# Nanobody substitutions against a SAM domain-containing protein

The target surface covered by this nanobody combines a helical face, where hydrophobic side chains lie among polar and charged ones, with an extended strand near the N-terminus. It belongs to a SAM domain-containing protein from Clupeocephala. Every structure and binding effect described here comes from computation rather than experiment.

Target sequence: MLVLRPGEAFTVYHTSPTLSSLSKPVVLWTQQDVCKWLKKHCPHNYLTYVEAFSHHAITGRALLRLNGEKLERMGIVQETLRQEVLQQVLQLQVREEVRNLQLLSRSE

Starting nanobody: QLQLVESGGGLVQPGGSLRLSCAASGFTPSDYIMAWVRQPHGKGLEYIATIAYGNNFKYYSDSVKGRFTISRDNAKNTLYLQMNSLKPEDTAMYYCARLEFIGDGFKLQKGQGTQVTVSS

Predicted starting complex, target first:
Amino acid sequence: MLVLRPGEAFTVYHTSPTLSSLSKPVVLWTQQDVCKWLKKHCPHNYLTYVEAFSHHAITGRALLRLNGEKLERMGIVQETLRQEVLQQVLQLQVREEVRNLQLLSRSE
Amino acid sequence: QLQLVESGGGLVQPGGSLRLSCAASGFTPSDYIMAWVRQPHGKGLEYIATIAYGNNFKYYSDSVKGRFTISRDNAKNTLYLQMNSLKPEDTAMYYCARLEFIGDGFKLQKGQGTQVTVSS
């Protein structure tokens, strides 16, 4: 059982082979993987998103650090477009962190 | 430094409601993904709900969707979890957490927790 004291932190490294999921960790995604993900989850406005993401060379490492401010600086300035892709980015980030939490609980 | 202080837990009967609070200090919560996670006795951590970048991006696990509501008051640096229609399987220690991506991994920091017990 994992026990943390208040304020205590722990770190999960995505490249741990004993904690690998059945899918490729997002941190290892290439720009092509990111584009495939965009097409699957944001198909209606995909061309707008892929243009911005390709121009800024967004890999999985960058995708995991994206937020609304960074998306706006990348040229996604219409709020409705920015909110659409941001929702998918945040959902992906949360899903990856929750998966890591679940893997840690199993290794106890 | 970073502090997360959960409160509002207690004993409640099935079908009841509780509102949990998390006072955050030492950082700006709107810059991070914030979450509620829970740990039933003798089990691992379970994801409950997340909130990112204001109140527009809220996500829930399937086990609590429709019953729990996450919210945040940025002026008070306080995170909330409204829990309705509580069930015995919701019994757990509930933690407020800051989540942070670091290079090739994730970092989780949580408070001391607040106990929620749902029992008749």

Residues are numbered sequentially along each chain, not by an antibody convention. Each candidate is built on and compared with the incumbent, the best design so far.

## Candidate 1: Q109Y

Is the Q109Y variant worse at binding than the starting design?

Prediction: No, they are comparable. An aromatic ring replaces an amide at the end of the binder's third binding loop, CDR3. Neither design has a reliable placement on the target, so contacts cannot explain the tie. The start remains the incumbent.

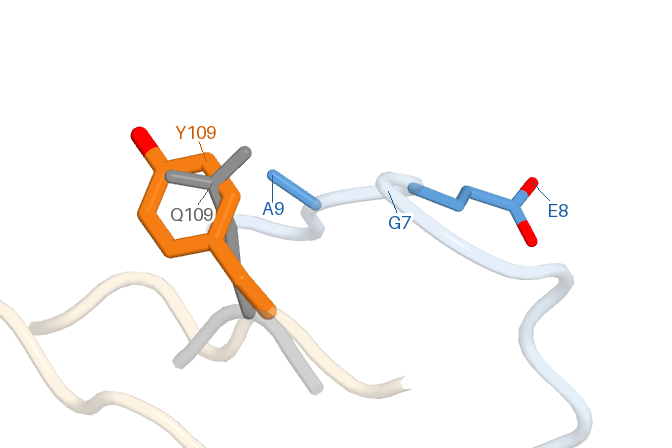
Q109Y is shown with the old side chain in gray, the new one in orange and target residues G7, E8 and A9 in blue. These views use one predicted model apiece and draw its polar contacts as dashes; the text counts only contacts that most of the models share.

## Candidate 2: Y53T and F101K

How would you describe the impact of Y53T with F101K on binding?

Prediction: Negative, most likely. The binder trades aromatic rings for a small hydroxyl-bearing side chain in CDR2 and a positive charge in CDR3. The pose stays uncertain, and neither substitution can be blamed alone. Both are dropped.

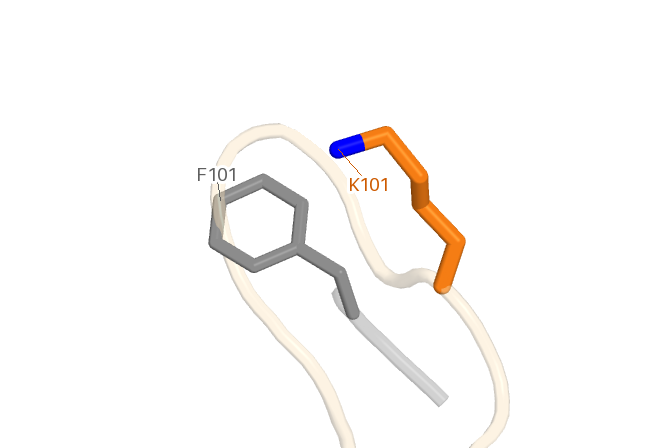
F101K is shown with the old binder laid onto the new pose and no target residue close enough to draw.

## Candidate 3: L108H

Does L108H make this nanobody a better binder?

Prediction: No, a worse one. A hydrophobic side chain late in CDR3 becomes a polar ring. There are no dependable contacts to account for the decline, and leucine stays.

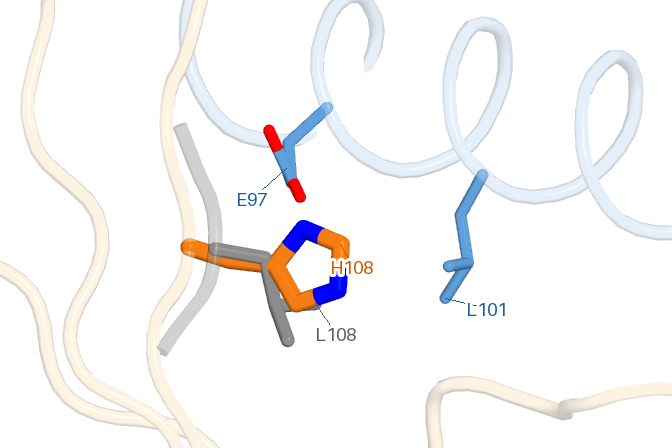
L108H appears with target E97 and L101, the old binder laid onto the new pose.

## Candidate 4: F57H

What does F57H mean for target engagement?

Prediction: Probably weaker engagement. Histidine keeps a ring in CDR2 but is smaller and more polar. The position may prefer a hydrophobic ring, although neither pose is firm enough to show this. Phenylalanine stays.

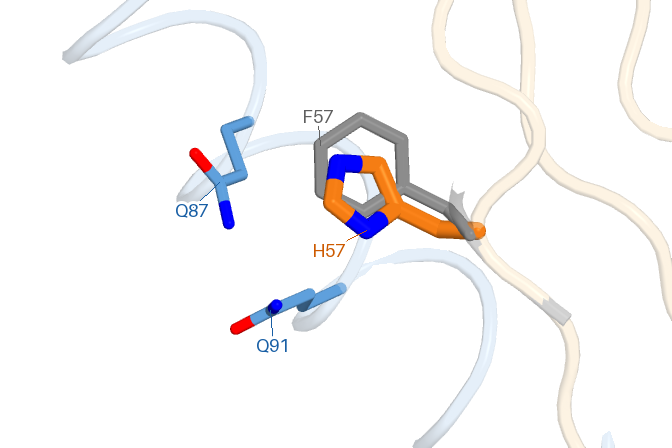
F57H appears with target Q87 and Q91, the old binder laid onto the new pose.

## Candidate 5: A52Y and I102N

Suppose A52Y and I102N are present. Does the nanobody become a poorer binder?

Prediction: Yes, a poorer one. One substitution adds bulk to CDR2 and the other makes CDR3 more polar. Their effects cannot be separated, and the binding geometry is unresolved. Neither is kept.

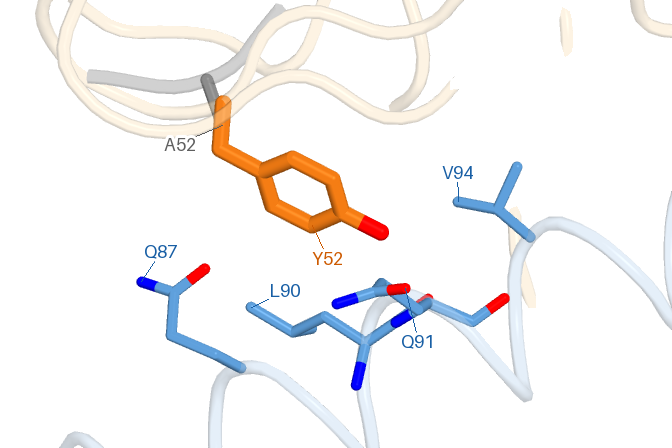
A52Y appears with target Q87, L90, Q91 and V94, the old binder laid onto the new pose.

## Candidate 6: T50H

Is the T50H variant worse at binding than the incumbent?

Prediction: Yes, worse. A compact side chain just before CDR2 becomes a larger ring. Crowding is possible, but there is no trustworthy pose to check it against. Threonine stays.

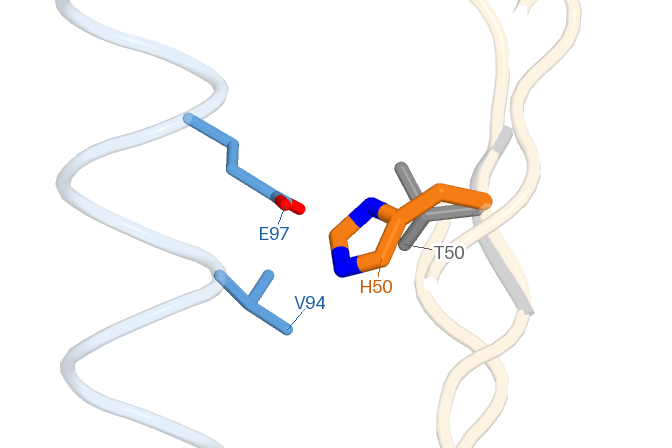
T50H appears with target V94 and E97, the old binder laid onto the new pose.

## Candidate 7: F57P

How would you describe the impact of F57P on binding?

Prediction: Negative, most likely. Proline removes the aromatic ring and restricts the backbone. Like histidine, it may lack hydrophobic surface that this position needs, though the contacts are unknown. The incumbent stands.

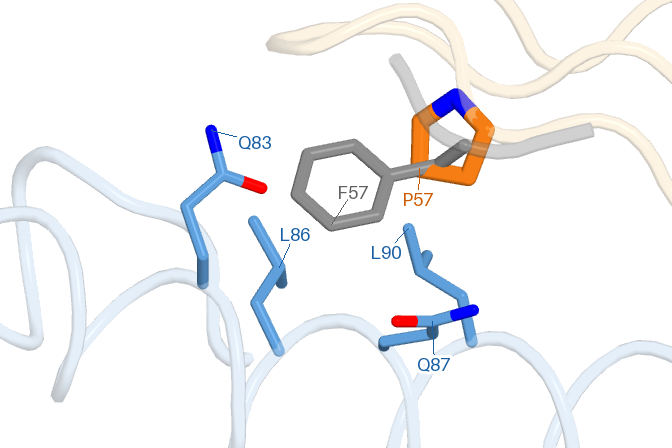
F57P is shown with target Q83, L86, Q87 and L90.

## Candidate 8: L108F

Does L108F make this nanobody a better binder?

Prediction: No, it is about the same. Since histidine fares worse here, binder position 108 may tolerate a ring provided it is hydrophobic. The placement remains unsettled, and the start is still the incumbent.

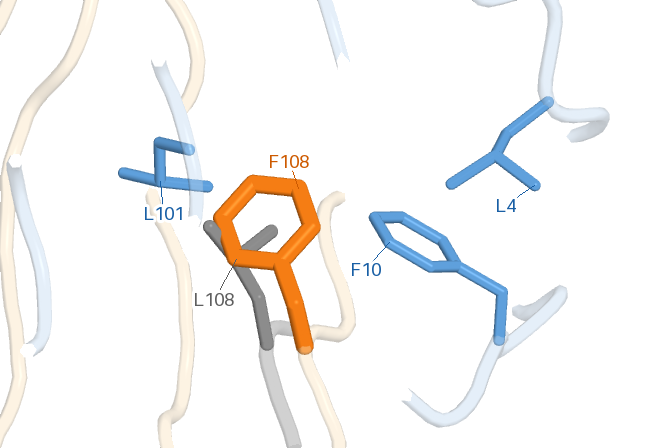
L108F is shown with target L4, F10 and L101.

## Candidate 9: N56Q

What does N56Q mean for target engagement?

Prediction: Probably stronger engagement. The asparagine design has no reliable pose, whereas this candidate settles with binder Q56, in CDR2, hydrogen bonding to target Q87. Glutamine carries the same amide one carbon farther out, which plausibly lets it reach the helix. N56Q is carried forward in the new incumbent.

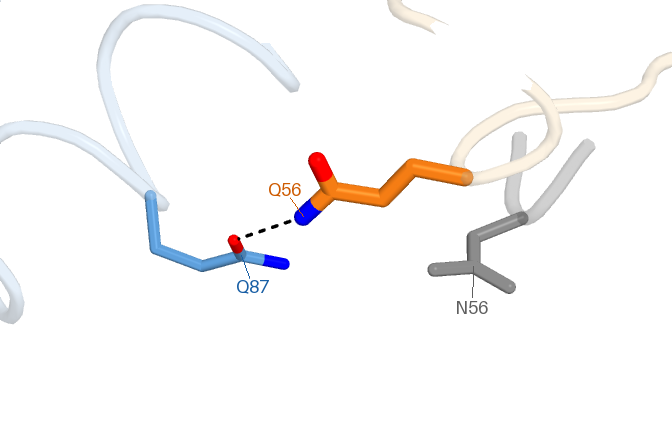
N56Q appears with target Q87, the old binder laid onto the new pose.

## Candidate 10: Y53L

Suppose Y53L is present. Does the nanobody become a poorer binder?

Prediction: Yes, a far poorer one. In the incumbent, binder Y53 rests against target L90 and V94 and hydrogen bonds to target Q93. With leucine, the pose becomes uncertain. Leucine offers hydrophobic surface but cannot make that side-chain bond, which may explain the loss. It is rejected.

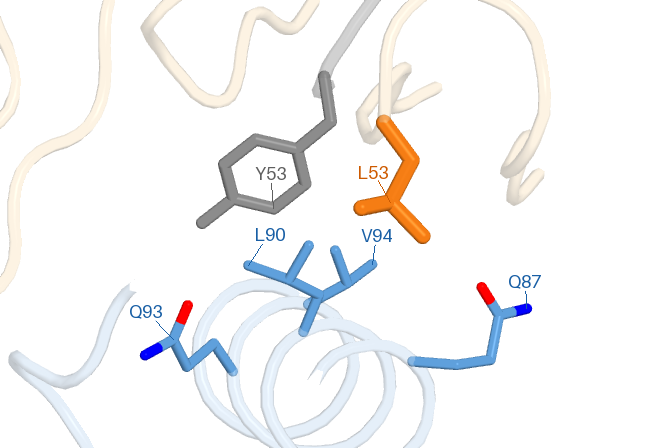
Y53L is shown with target Q87, L90, Q93 and V94.

## Candidate 11: L99D

Is the L99D variant worse at binding than the incumbent?

Prediction: Yes, far worse. Binder L99, in CDR3, lies against target E97 and L101, and the aspartate version has no dependable placement. A likely reason is that it removes hydrophobic contact while putting a negative charge beside a glutamate. Leucine stays.

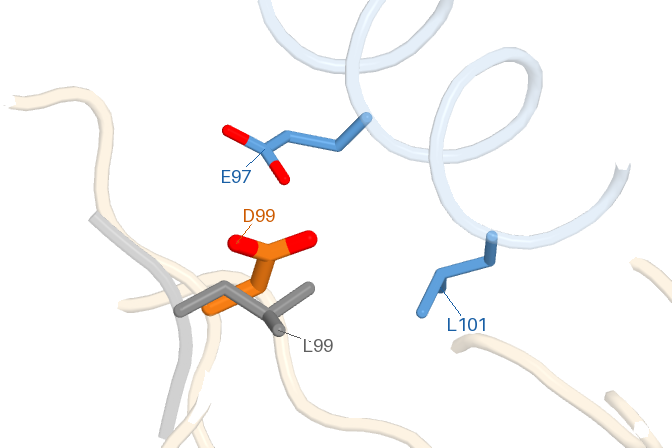
L99D is shown with target E97 and L101.

## Candidate 12: F101R

How would you describe the impact of F101R on binding?

Prediction: Negligible, most likely. Binder F101 contacts target L64, Q93, E96 and E97. Arginine keeps the L64 contact and forms a salt bridge with E97, while binder L99 loses its contact with target E97 and binder I102 loses target T11. The charge pair may roughly offset the lost packing. The incumbent keeps phenylalanine.

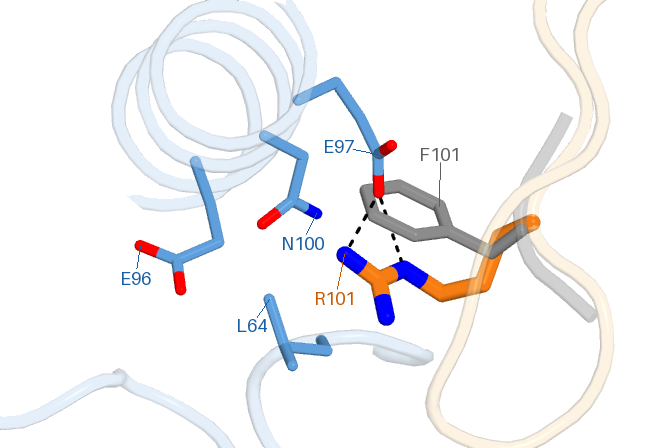
F101R appears with target L64, E96, E97 and N100, the old binder laid onto the new pose.

## Candidate 13: Y53F and G105Y

Do Y53F and G105Y make this nanobody a better binder?

Prediction: No, a worse one. Y53F removes the hydroxyl available to bond with target Q93. G105Y puts a large ring where the binder's glycine only grazes target V12, Y13 and H14. The resulting pose is unreliable, and this pair alone cannot show which substitution is responsible. Both are dropped.

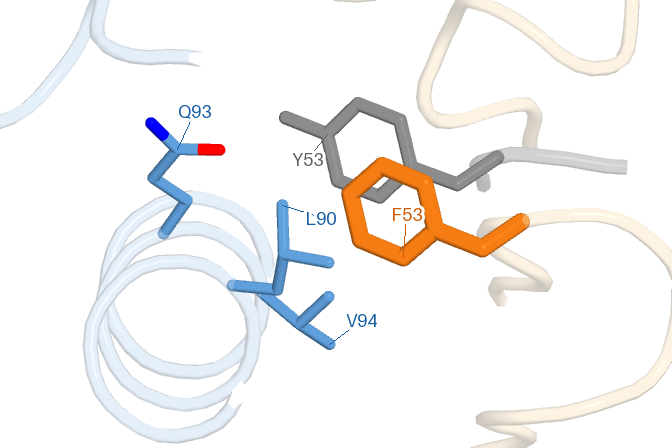
Y53F from the paired candidate is shown with target L90, Q93 and V94.

## Candidate 14: Q109P

What does Q109P mean for target engagement?

Prediction: Probably much weaker engagement. Binder Q109 sits against A9 in the target's strand, and with proline the complex is no longer well defined. Tyrosine is tolerated here in the starting design, so the trouble may lie in the backbone: proline lacks an amide hydrogen and fits poorly in paired strands. Glutamine stays.

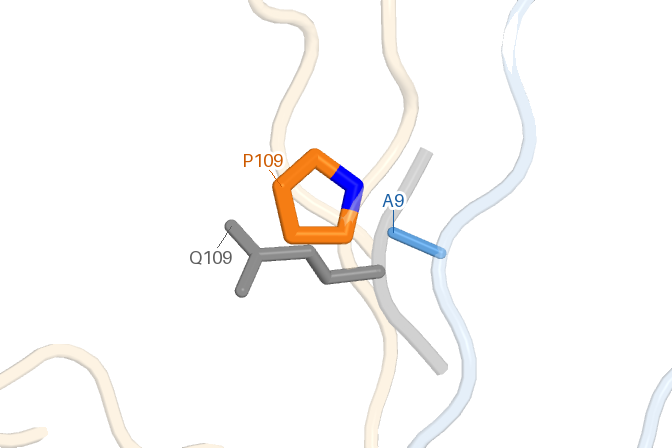
Q109P is shown with target A9.

## Candidate 15: Y53F

Suppose Y53F is present alone. Does the nanobody become a poorer binder?

Prediction: Yes, a poorer one. Phenylalanine retains the ring that meets target L90 and V94, yet the pose becomes uncertain. Only the hydroxyl is missing, which suggests that the hydrogen bond to target Q93 matters. Y53F is thus unfavorable even without G105Y, and it is not kept.

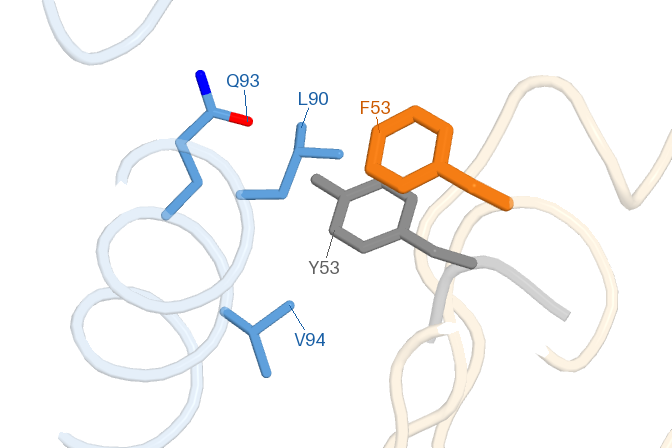
Y53F is shown with target L90, Q93 and V94.

## Candidate 16: D104W

Is the D104W variant worse at binding than the incumbent?

Prediction: Yes, worse. Binder D104, in CDR3, shares a backbone-to-backbone hydrogen bond with target H14, and the tryptophan version cannot be placed reliably. That bond needs no particular side chain, so added bulk or lost charge may be disturbing the loop's fit. Aspartate stays.

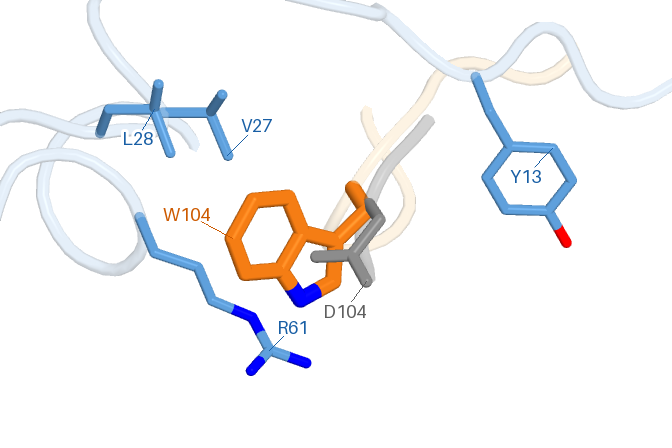
D104W is shown with target Y13, V27, L28 and R61.

## Candidate 17: Y53Q

How would you describe the impact of Y53Q on binding?

Prediction: Strongly positive, most likely. Glutamine preserves the hydrogen bond to target Q93 and the contact with L90, while giving up V94. Elsewhere, binder I33 now meets target Q93, binder F57 exchanges target V94 for Q87, and binder Y59 gains a hydrogen bond to target Q91.

A slimmer side chain may let these neighbors settle against the helix while still supplying the bond that leucine and phenylalanine cannot. Y53Q joins N56Q in the new incumbent.

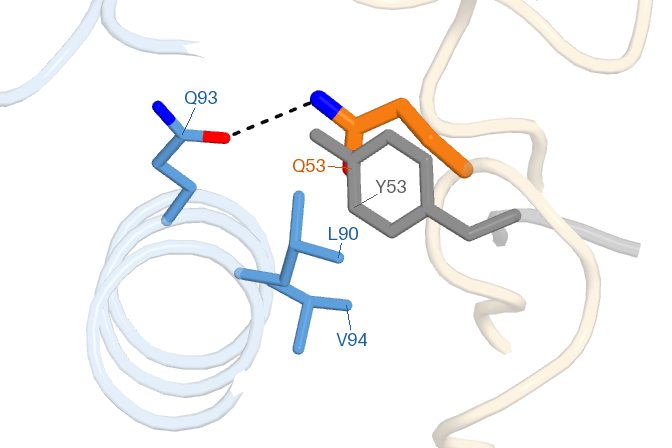
Y53Q is shown with target L90, Q93 and V94.

## Candidate 18: F101R

Does F101R make the nanobody a better binder now that it carries Q53?

Prediction: No, a far worse one. Arginine again keeps target L64 and replaces the ring's packing against Q93, E96 and E97 with a salt bridge to E97. Binder D104 gains contact with target V27 and a salt bridge to R61, and binder F106 meets target L101. However, binder I33, Y59 and L99 lose their links to target Q93, Q91 and E97, respectively.

The first two of those links come with Y53Q, so arginine may undo the fit that glutamine allows. A substitution that is neutral in one background can be costly in another. Phenylalanine stays.

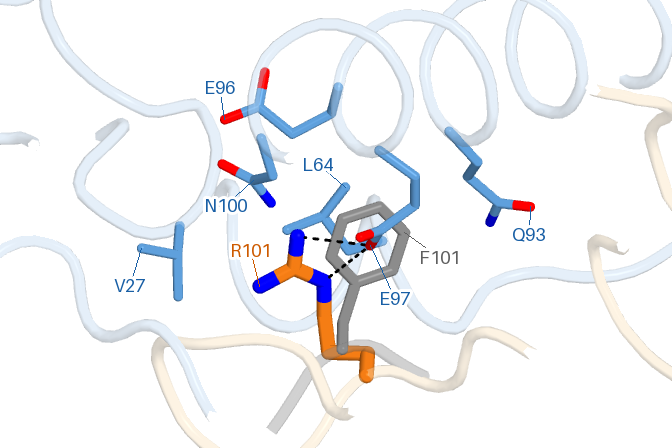
F101R is shown with target V27, L64, Q93, E96, E97 and N100.

## Candidate 19: P29F and G103E

What do P29F and G103E together mean for target engagement?

Prediction: Probably much stronger engagement. Binder G103 only brushes target V27, R61 and R65, whereas glutamate lies against R61 and forms a salt bridge with it. Binder F57 also regains target V94. Position 29, in CDR1, makes no consistent target contact as either residue.

The charge pair is the most visible explanation, but neither substitution is tested alone, and P29F could act through loop shape. Both are carried forward.

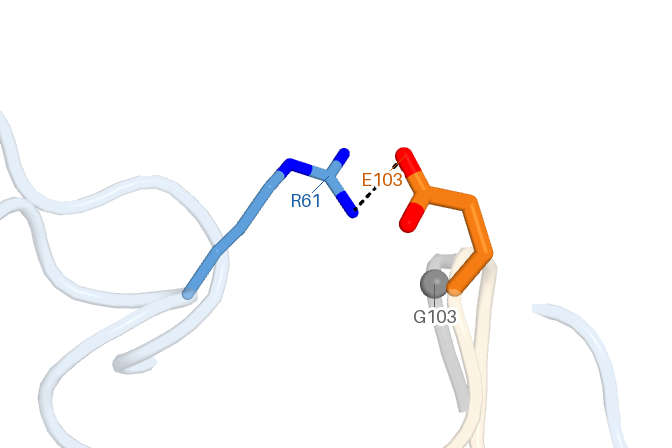
G103E is shown with target R61.

## The final design

The best design overall is candidate 19, carrying P29F, Y53Q, N56Q and G103E. It is predicted to bind far better than the start, and its interface is modelled with confidence.

Final sequence: QLQLVESGGGLVQPGGSLRLSCAASGFTFSDYIMAWVRQPHGKGLEYIATIAQGNQFKYYSDSVKGRFTISRDNAKNTLYLQMNSLKPEDTAMYYCARLEFIEDGFKLQKGQGTQVTVSS

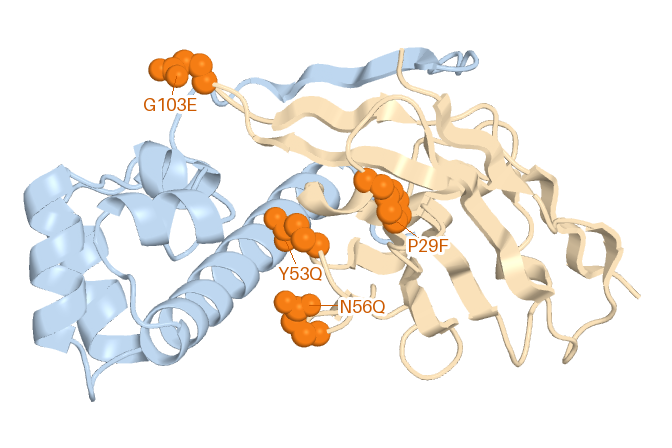
The final complex shows the target in pale blue and the binder in pale orange, with side chains that differ from the start as orange spheres.

## What this target wants from a binder

On the helical face, the predictions favor hydrophobic packing bordered by hydrogen bonds. Binder I33, T50, A52, F57 and Y59 gather around target V94, while binder Y47 and L99 cover target L101. Glutamines suit binder positions 53 and 56, bonding to target Q93 and Q87, and binder Y59 adds a bond to target Q91. Phenylalanine is favored at binder position 101, against target L64, Q93, E96 and E97. Glutamate at binder position 103 complements target R61, though its benefit is seen only alongside P29F.

Along the target's N-terminal stretch, the predictions favor backbone pairing. Binder D104, F106, L108 and K110 bond to the main chain of target H14, V12, F10 and G7, respectively. Binder Q39, L45 and Y95 add packing around target L4.

In the binder, the predictions argue against proline at 109, aspartate at 99, tryptophan at 104, purely hydrophobic side chains at 53, and arginine at 101 once Q53 is present. They also disfavor histidine at 50, 57 or 108 and proline at 57, although those comparisons lack reliable poses.